Student: What is the target, and where does the binder sit?

Tutor: It is CCR4-NOT transcription complex subunit 9 from Agaricomycetes, possibly just one domain. An antibody Fv is modelled against a mostly helical site that mixes hydrophobic and positively charged side chains. Every structure and binding effect here is computed, not measured.

Student: The target sequence is: METGSELSKTVAIFIVQKILLDETGLTYICHTYERFYAVGTVLSNMVNQLVETQAVRLLKHVVRCYLRLSDNLRYHQSYTL

The starting Fv is: VH: QVQLVESGGGVVQPGRSLRLSCAASGFSFSLYIAHWVRQAPGKGLEWVAVIFPIVNFIYYTDSVKGRFTISRDNSKNTLYLQMNTLRAEDTAVYYCARETFSDKNPDVFIMDVWGKGTTVTVSS VL: DIQMTQSPSSLSASVGDRVTITCRASQSVSSYLNWYQQKPGKAPKLLIYAASNLESGVPSRFSGSGSGTDFTLTISSLQPEDFATYYCQQDISLPFTFGGGTKVEIK

Folding the sequences together gives this model.
């Protein structure tokens, strides 16, 4: 049975994922360290609970978010020598 | 050219151990969901285990829980299946498979890249 | 665990025949059902995902339908390269169980 906290996490993960899959959204989030860090923190806070509840589809979406962030982070790091 | 190559199969007695390897080329295994699937002689496919990248999530089919361990060595770009306390019913061809994250339908768990398999025979 | 039952377990057909294979789940899997093709000595190959979506590079003579517990794979006009074993697999929940397979043989 899904709790209200579970539903809020589901909606938040999907919103973050939709923003990160859009090129403009990813660029905006990764433009400043503060935005990048905030998104990473939101994802990190959800992971332990999702692992414990075996929410495999939500975990797959979180993995996609991390992969999208790491692609853009590599790009930004190569520019900021 | 994306490729998976399994190795480490062989003939062993019941109660013994084997470690299977799945070497990846053309992509970084550390970024993908990976599976093991087996097929006993003359039988169908049986899903065995999954490992997620980045997050700490692993799951096994009931018949191998406590005996098999899936793992990944990112520095060698290799997936492993440690098989302990082997039984005759573990005799099979073992396939590793990668799941590609598809933009078309991100909710599915599909295995779109497979290795050729490695054969494990457990007999006395 | 969700049990997947395929029927028939084998069939014989001629080139050009329409072939239908069924897969039944022990409980609803919504549309989370995939079809794989396997030729002797080869690894499985994905044909259809999410019940009805054709994988890239798969001929249009293959189609999938169904939802809930009952699913079908149809080959509209069987070709020589289609003689293989076909497996359904549910991916709604772990463990991601396969059906027992349907072997399609030349008549």
């Amino acid at each position: 049975m899904e709790t209200g906290s579970e539903l809020s996490k589901t909606v938040a993960i999907f919103i973050v994922q939709k923003i990160l899959l859009d090129e403009t959204g990813l660029t905006y989030i990764c433009h400043t360290y503060e935005r990048f860090y905030a998104v990473g923190t939101v994802l990190s806070n959800m992971v332990n609970q999702l692992v414990e509840t075996q929410a495999v589809r939500l975990l797959k979406h979180v993995v996609r978010c991390y992969l999208r962030l790491s692609d853009n982070l590599r790009y930004h790091q190569s520019y900021t020598l | 050219q994306v490729q998976l190559v399994e190795s480490g199969g062989g003939v062993v007695q019941p109660g013994r151990s084997l470690r299977l390897s799945c070497a990846a080329s053309g992509f970084s295994f550390s970024l993908y969901i990976a599976h093991w699937v087996r097929q006993a002689p003359g039988k169908g496919l049986e899903w065995v285990a999954v490992i997620f990248p980045i997050v700490n999530f692993i799951y096994y089919t009931d018949s191998v829980k406590g005996r098999f361990t899936i793992s990944r060595d990112n520095s060698k770009n290799t997936l492993y299946l440690q098989m302990n306390t082997l039984r005759a019913e573990d005799t099979a061809v073992y396939y590793c498979a990668r799941e590609t994250f598809s933009d078309k339908n991100p909710d599915v768990f599909i295995m779109d890249v497979w290795g050729k398999g490695t054969t494990v025979t457990v007999s006395s | 665990d969700i049990q997947m039952t395929q029927s028939p377990s084998s069939l014989s057909a001629s080139v050009g025949d329409r072939v239908t294979i069924t897969c039944r789940a022990s409980q609803s899997v919504s549309s989370y059902l995939n079809w794989y093709q396997q030729k002797p000595g080869k690894a499985p190959k994905l044909l259809i995902y999410a019940a009805s979506n054709l994988e890239s590079g798969v001929p249009s003579r293959f189609s999938g339908s169904g939802s809930g517990t009952d699913f079908t794979l149809t080959i509209s006009s069987l070709q020589p390269e289609d003689f293989a074993t076909y497996y359904c697999q549910q991916d709604i929940s772990l463990p991601f169980t396969f059906g027992g397979g349907t072997k399609v043989e030349i008549k």

HC and LC mark the binder's heavy and light chains, each numbered sequentially. Is this binder predicted to improve with HC L31W + V55I + P106V?

Tutor: It appears not; little changes. HC Trp31 rests on target Leu67, as leucine does. HC Ile55 extends its hydrophobic contacts to target Tyr66, while HC Val106 loses proline's backbone hydrogen bond to target Lys60. The swaps may be neutral or may cancel out, and the starting design stays.

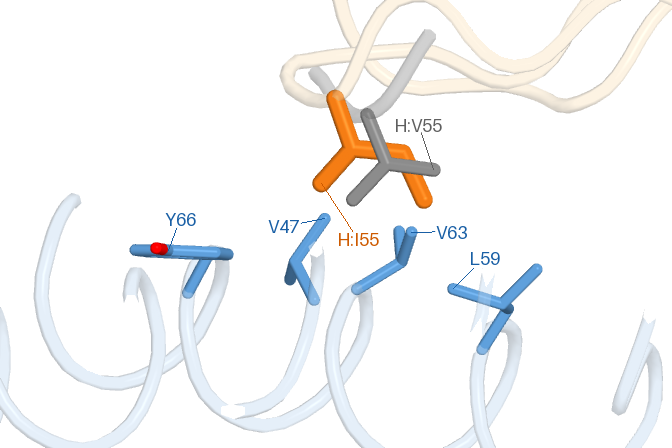
HC V55I beside target Val47, Leu59, Val63 and Tyr66, with the old side chain gray, the new one orange and target residues blue. Throughout, dashed lines are the polar contacts of just the one model drawn; the text follows the consensus of the predictions, so the two can differ.

Student: Does LC I92E enhance predicted affinity over the starting design?

Tutor: No, it is comparable. Isoleucine only grazes target Arg57. The glutamate variant makes a backbone hydrogen bond to it, but the opposite charges form no salt bridge. The swap is dropped.

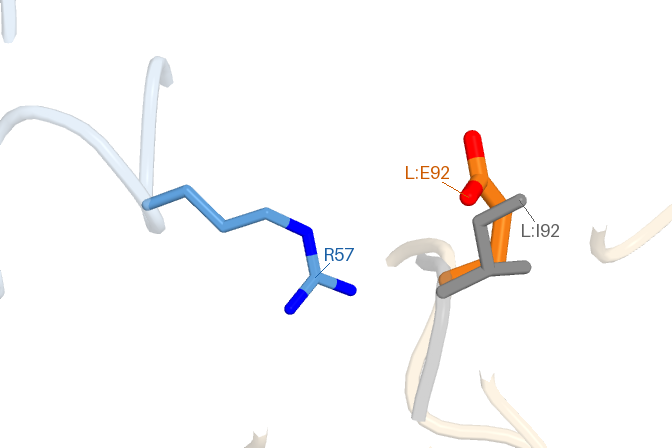
LC I92E beside target Arg57.

Student: Is the modelled effect of HC L31R on affinity positive, negative or null?

Tutor: Positive. HC Arg31 keeps leucine's contact with target Leu67 and adds a salt bridge to target Asp71. Arginine probably suits this spot because its hydrocarbon stem can lie on the leucine while its charged tip reaches the acid. This becomes the best design so far.

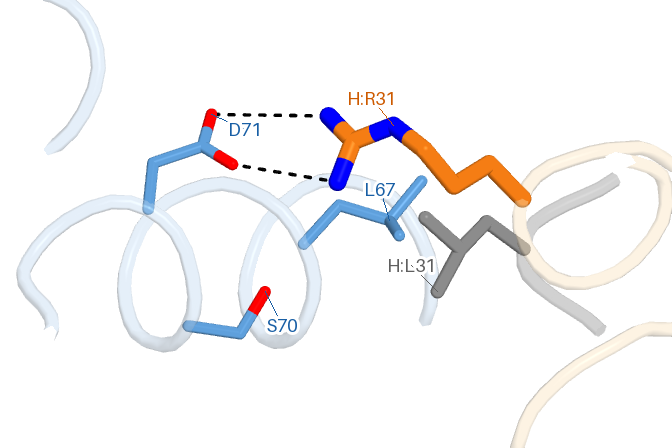
HC L31R with target Leu67, Ser70 and Asp71.

Student: Is that design expected to bind better with HC V55I + F57R?

Tutor: Yes, better. HC Ile55 adds target Leu59 to its contacts with Val47, Val63 and Tyr66. HC Arg57 gives up phenylalanine's packing against target Val51, Gln54 and Val56, keeps Leu59, and hydrogen-bonds to the backbone of Val47 and Leu50. Nearby, HC Tyr59 gains a bond to the backbone of target Val51.

Arginine is a good donor for exposed carbonyls where a helix gives way to a loop, which may explain the gain, though neither swap is tested alone. Both carry forward.

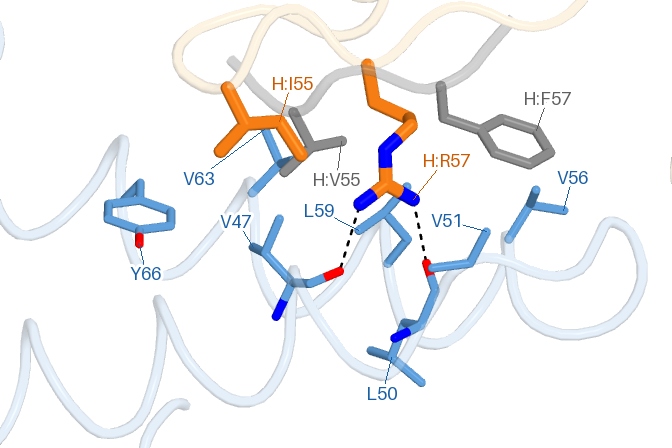
HC V55I + F57R with target Val47, Leu50, Val51, Leu59 and their neighbors.

Student: Do HC Y59W + F101Q + LC Y32G improve the binder?

Tutor: It appears not; predicted binding worsens. HC Trp59 finds hydrophobic contacts but loses tyrosine's bond to the backbone of target Val51. HC Phe101 lies across target Lys60, Val63, Arg64 and Leu67, whereas glutamine only brushes Leu67. LC Gly32 has no ring to lay against target Arg57. Any of these losses could contribute, and none of the swaps is kept.

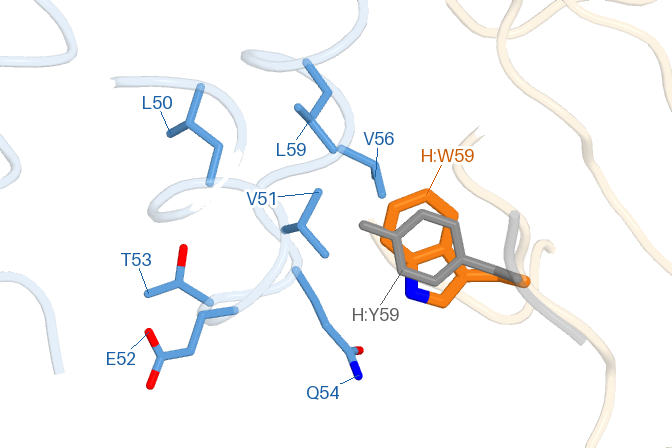
HC Y59W among target residues including Val51, Thr53, Val56 and Leu59.

Student: Does HC P106H + F109Y + LC S93Q show higher computed affinity than the best design so far?

Tutor: No, it is comparable. HC His106 trades contact with target His61 for hydrogen bonding to Arg64. HC Tyr109 bonds to the backbone of target Lys60 and meets His61, but leaves Val56 and Arg57. LC Gln93 touches target Gln54, as serine does. New hydrogen bonds may be offset by lost packing, so the swaps are set aside.

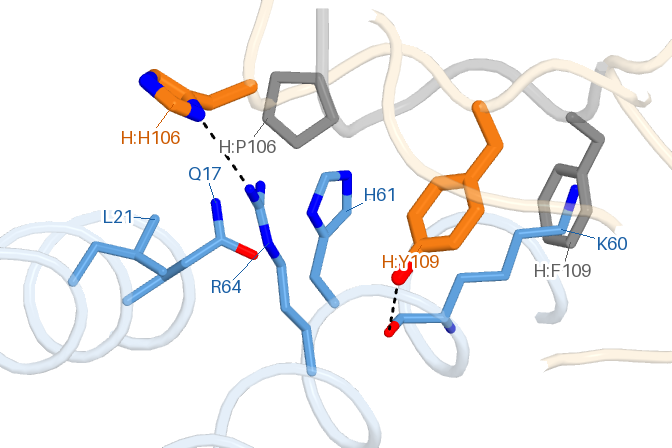
HC F109Y + P106H near target Lys60, His61 and Arg64, with the old binder overlaid on the new pose.

Student: Is the predicted effect of HC I58T positive, negative or null?

Tutor: Null. Neither side chain makes lasting contact with the target, so the interface probably has little to gain or lose. Isoleucine stays.

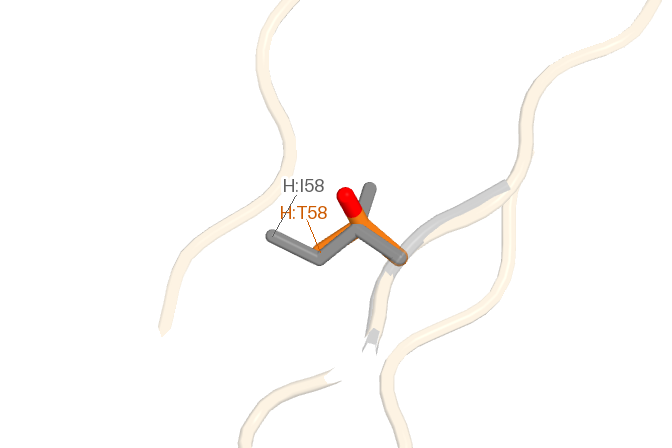
HC I58T, with no target residue near enough to show.

Student: Should the binder bind better with HC D107N?

Tutor: No, it is predicted to bind about the same. Aspartate only skims target Arg57 and His61, while the asparagine variant makes a backbone hydrogen bond to Arg57 and a hydrogen bond to His61. The contacts alone don't explain why this brings no gain. The swap is not kept.

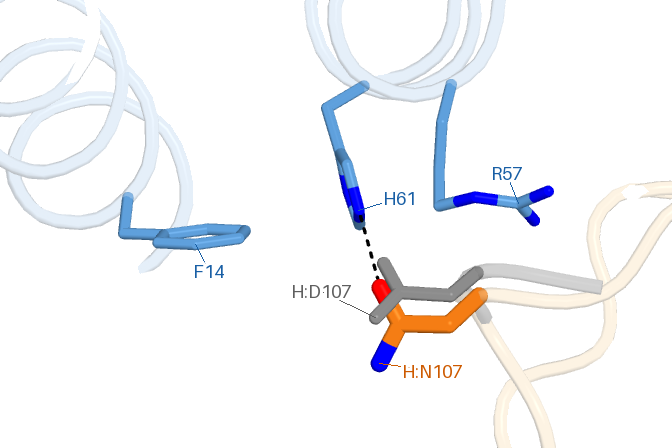
HC D107N with target Phe14, Arg57 and His61.

Student: Is modelled binding improved by HC F101W + D107N + LC F96Y?

Tutor: It appears so. HC Trp101 keeps an aromatic ring against target Arg64 and Leu67, though it leaves Lys60 and Val63. HC Asn107 now meets target Phe14 and hydrogen-bonds to Gln17. LC Tyr96 exchanges phenylalanine's contact with target Val56 for a hydrogen bond to Lys60, a natural partner for its hydroxyl.

Since HC D107N alone changes little, the gain presumably needs at least one of the other swaps. All three enter the best design so far.

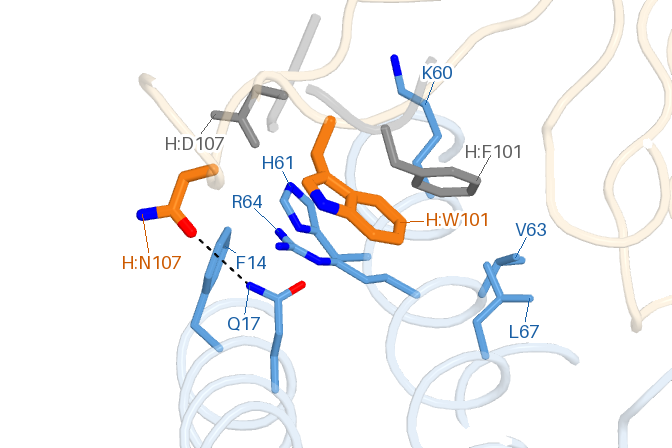
HC F101W + D107N with target Phe14, Gln17, Arg64, Leu67 and their neighbors.

Student: Does HC I55V + R57I enhance predicted affinity over that design?

Tutor: No, it diminishes it. The shorter HC Val55 keeps target Tyr66 but loses Val47, Leu59 and Val63. HC Ile57 rests on target Val51 and Leu59, yet its side chain cannot replace arginine's hydrogen bonds to the backbone. HC Tyr59 also loses its bond to target Val51. This region seems to favor hydrophobic filling together with hydrogen-bond donors, and both swaps are discarded.

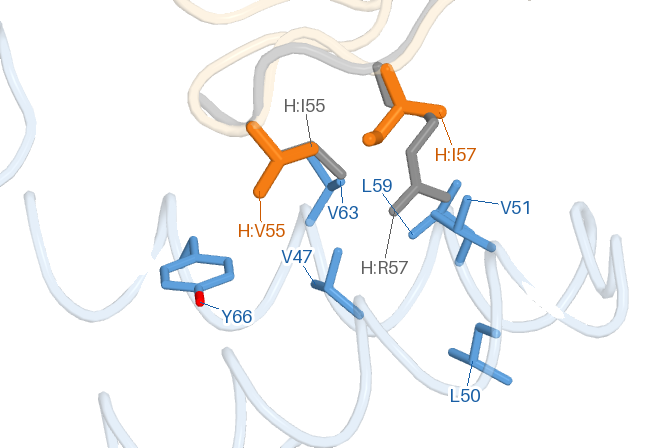
HC I55V + R57I with target Val47, Leu50, Val51, Leu59, Val63 and Tyr66.

Student: Is the computed effect of LC Y32E positive, negative or null?

Tutor: Null. Tyrosine lies against target Arg57 and hydrogen-bonds to it, while glutamate hardly reaches it despite the complementary charge. Those contacts appear dispensable here, but with no gain, tyrosine stays.

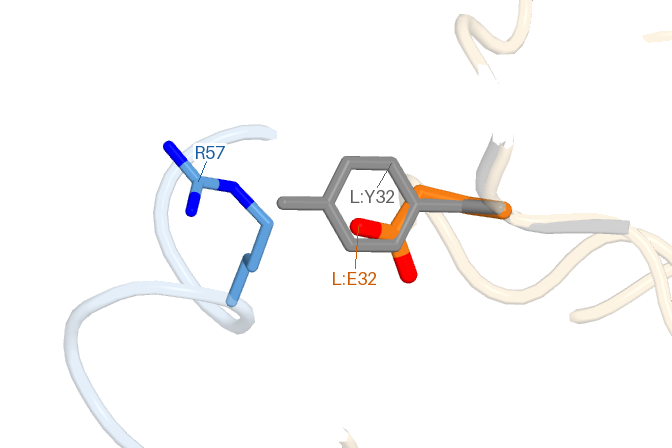
LC Y32E beside target Arg57.

Student: Is binding expected to be better with HC R31D + F52W + P106E?

Tutor: No, far worse. HC Asp31 still touches target Leu67 but loses arginine's hydrogen bond to Ser70 and salt bridge to Asp71. HC Trp52 adds contacts with target Glu52 and Val63, while HC Tyr59 loses its hold on target Val51 and Val56. HC Glu106 keeps the backbone bond to target Arg64.

Reversing the charge near target Asp71 is a plausible cause, although the bulkier ring or the other new acid could share the blame. None carries forward.

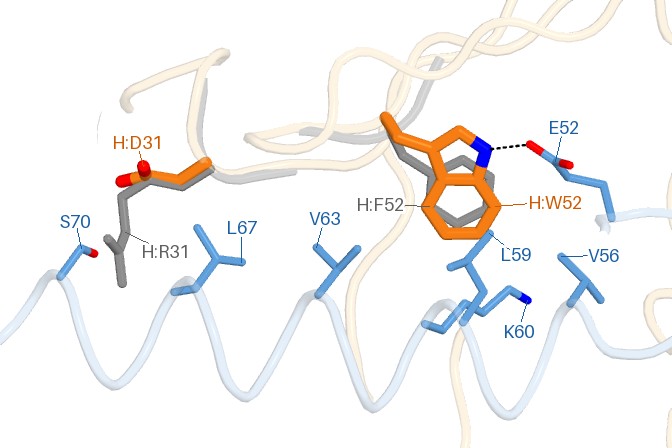
HC F52W + R31D among target residues including Glu52, Val63, Leu67 and Ser70.

Student: Is the binder improved by HC S30R?

Tutor: It appears not; predicted binding is essentially unchanged. Neither serine nor arginine engages the target steadily, so the added charge seems to find no partner. Serine stays.

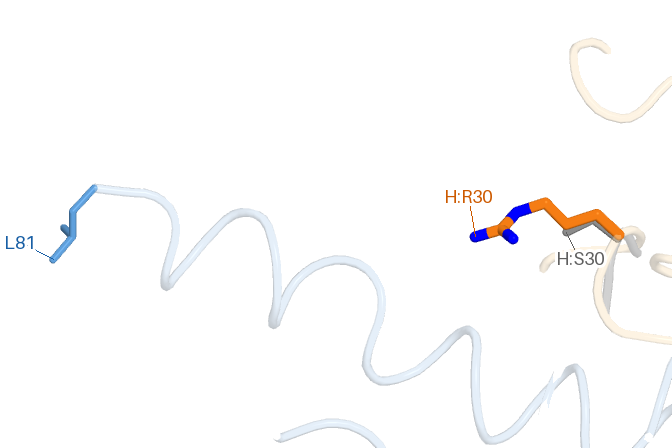
HC S30R with target Leu81.

Student: Does HC R31K + P53L + P106T enhance modelled affinity over the best design so far?

Tutor: No, it is diminished. HC Lys31 keeps target Leu67 but loses the bonds to Ser70 and Asp71, and sits near the like charge of target Arg74. HC Leu53 loses proline's contact with target Val63, while HC Thr106 retains the backbone bond to target Arg64. Positive charge alone apparently doesn't reproduce arginine's contacts, though the swaps' effects cannot be separated. All are dropped.

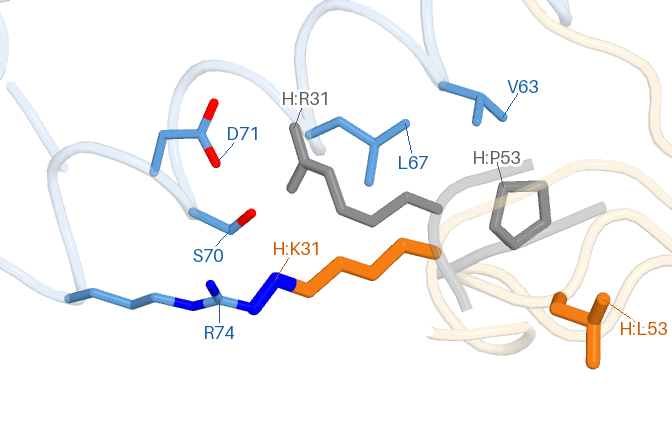
HC R31K + P53L with target Val63, Leu67, Ser70, Asp71 and Arg74.

Student: Is the predicted effect of HC E99W positive, negative or null?

Tutor: Strongly negative. Tryptophan lies against target Lys60 but cannot form glutamate's salt bridge. Elsewhere, HC Arg57 loses its bonds to the backbone of target Val47 and Leu50. The bulky ring probably both deprives the lysine of its countercharge and disturbs the wider fit. Glutamate stays.

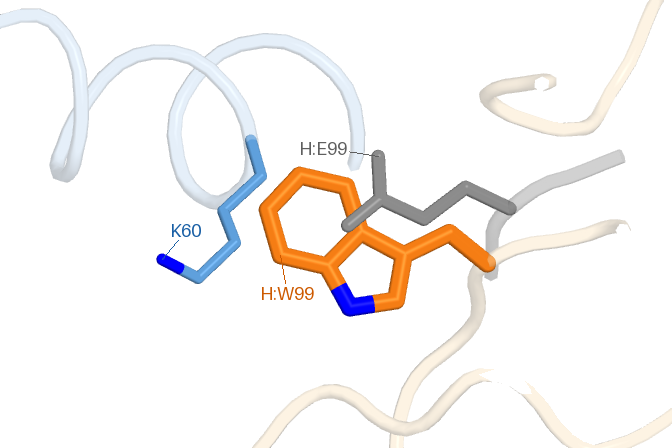
HC E99W beside target Lys60.

Student: Which design is best overall?

Tutor: The one with HC L31R + V55I + F57R + F101W + D107N + LC F96Y. It is predicted to bind far better than the start, and its interface is modelled with confidence.

Its sequence is: VH: QVQLVESGGGVVQPGRSLRLSCAASGFSFSRYIAHWVRQAPGKGLEWVAVIFPIINRIYYTDSVKGRFTISRDNSKNTLYLQMNTLRAEDTAVYYCARETWSDKNPNVFIMDVWGKGTTVTVSS VL: DIQMTQSPSSLSASVGDRVTITCRASQSVSSYLNWYQQKPGKAPKLLIYAASNLESGVPSRFSGSGSGTDFTLTISSLQPEDFATYYCQQDISLPYTFGGGTKVEIK

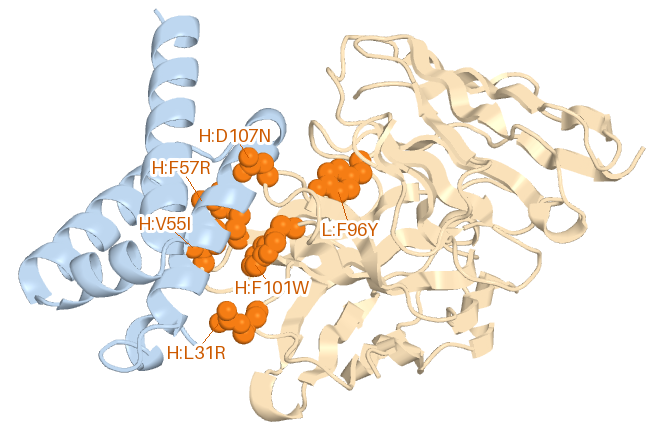
The whole final complex, with the target pale blue, the binder pale orange and the side chains that differ from the start as orange spheres.

Student: So what does this target want from a binder?

Tutor: The predictions favor well-placed charge pairs, most clearly HC Glu99 against target Lys60 and HC Arg31 against target Asp71, each supported by a single swap. Combined swaps favor hydrophobic HC Ile55 on the patch around target Leu59 and Val63, with donors HC Arg57 and Tyr59 reaching the nearby target backbone. They also favor aromatic HC Trp101 over target Arg64 and Leu67, together with polar HC Asn107 and LC Tyr96.

They argue against breaking those salt bridges, removing the backbone's partners or shrinking side chains on the hydrophobic patch. Extra charges without partners bring no predicted gain, and a new hydrogen bond is not always enough.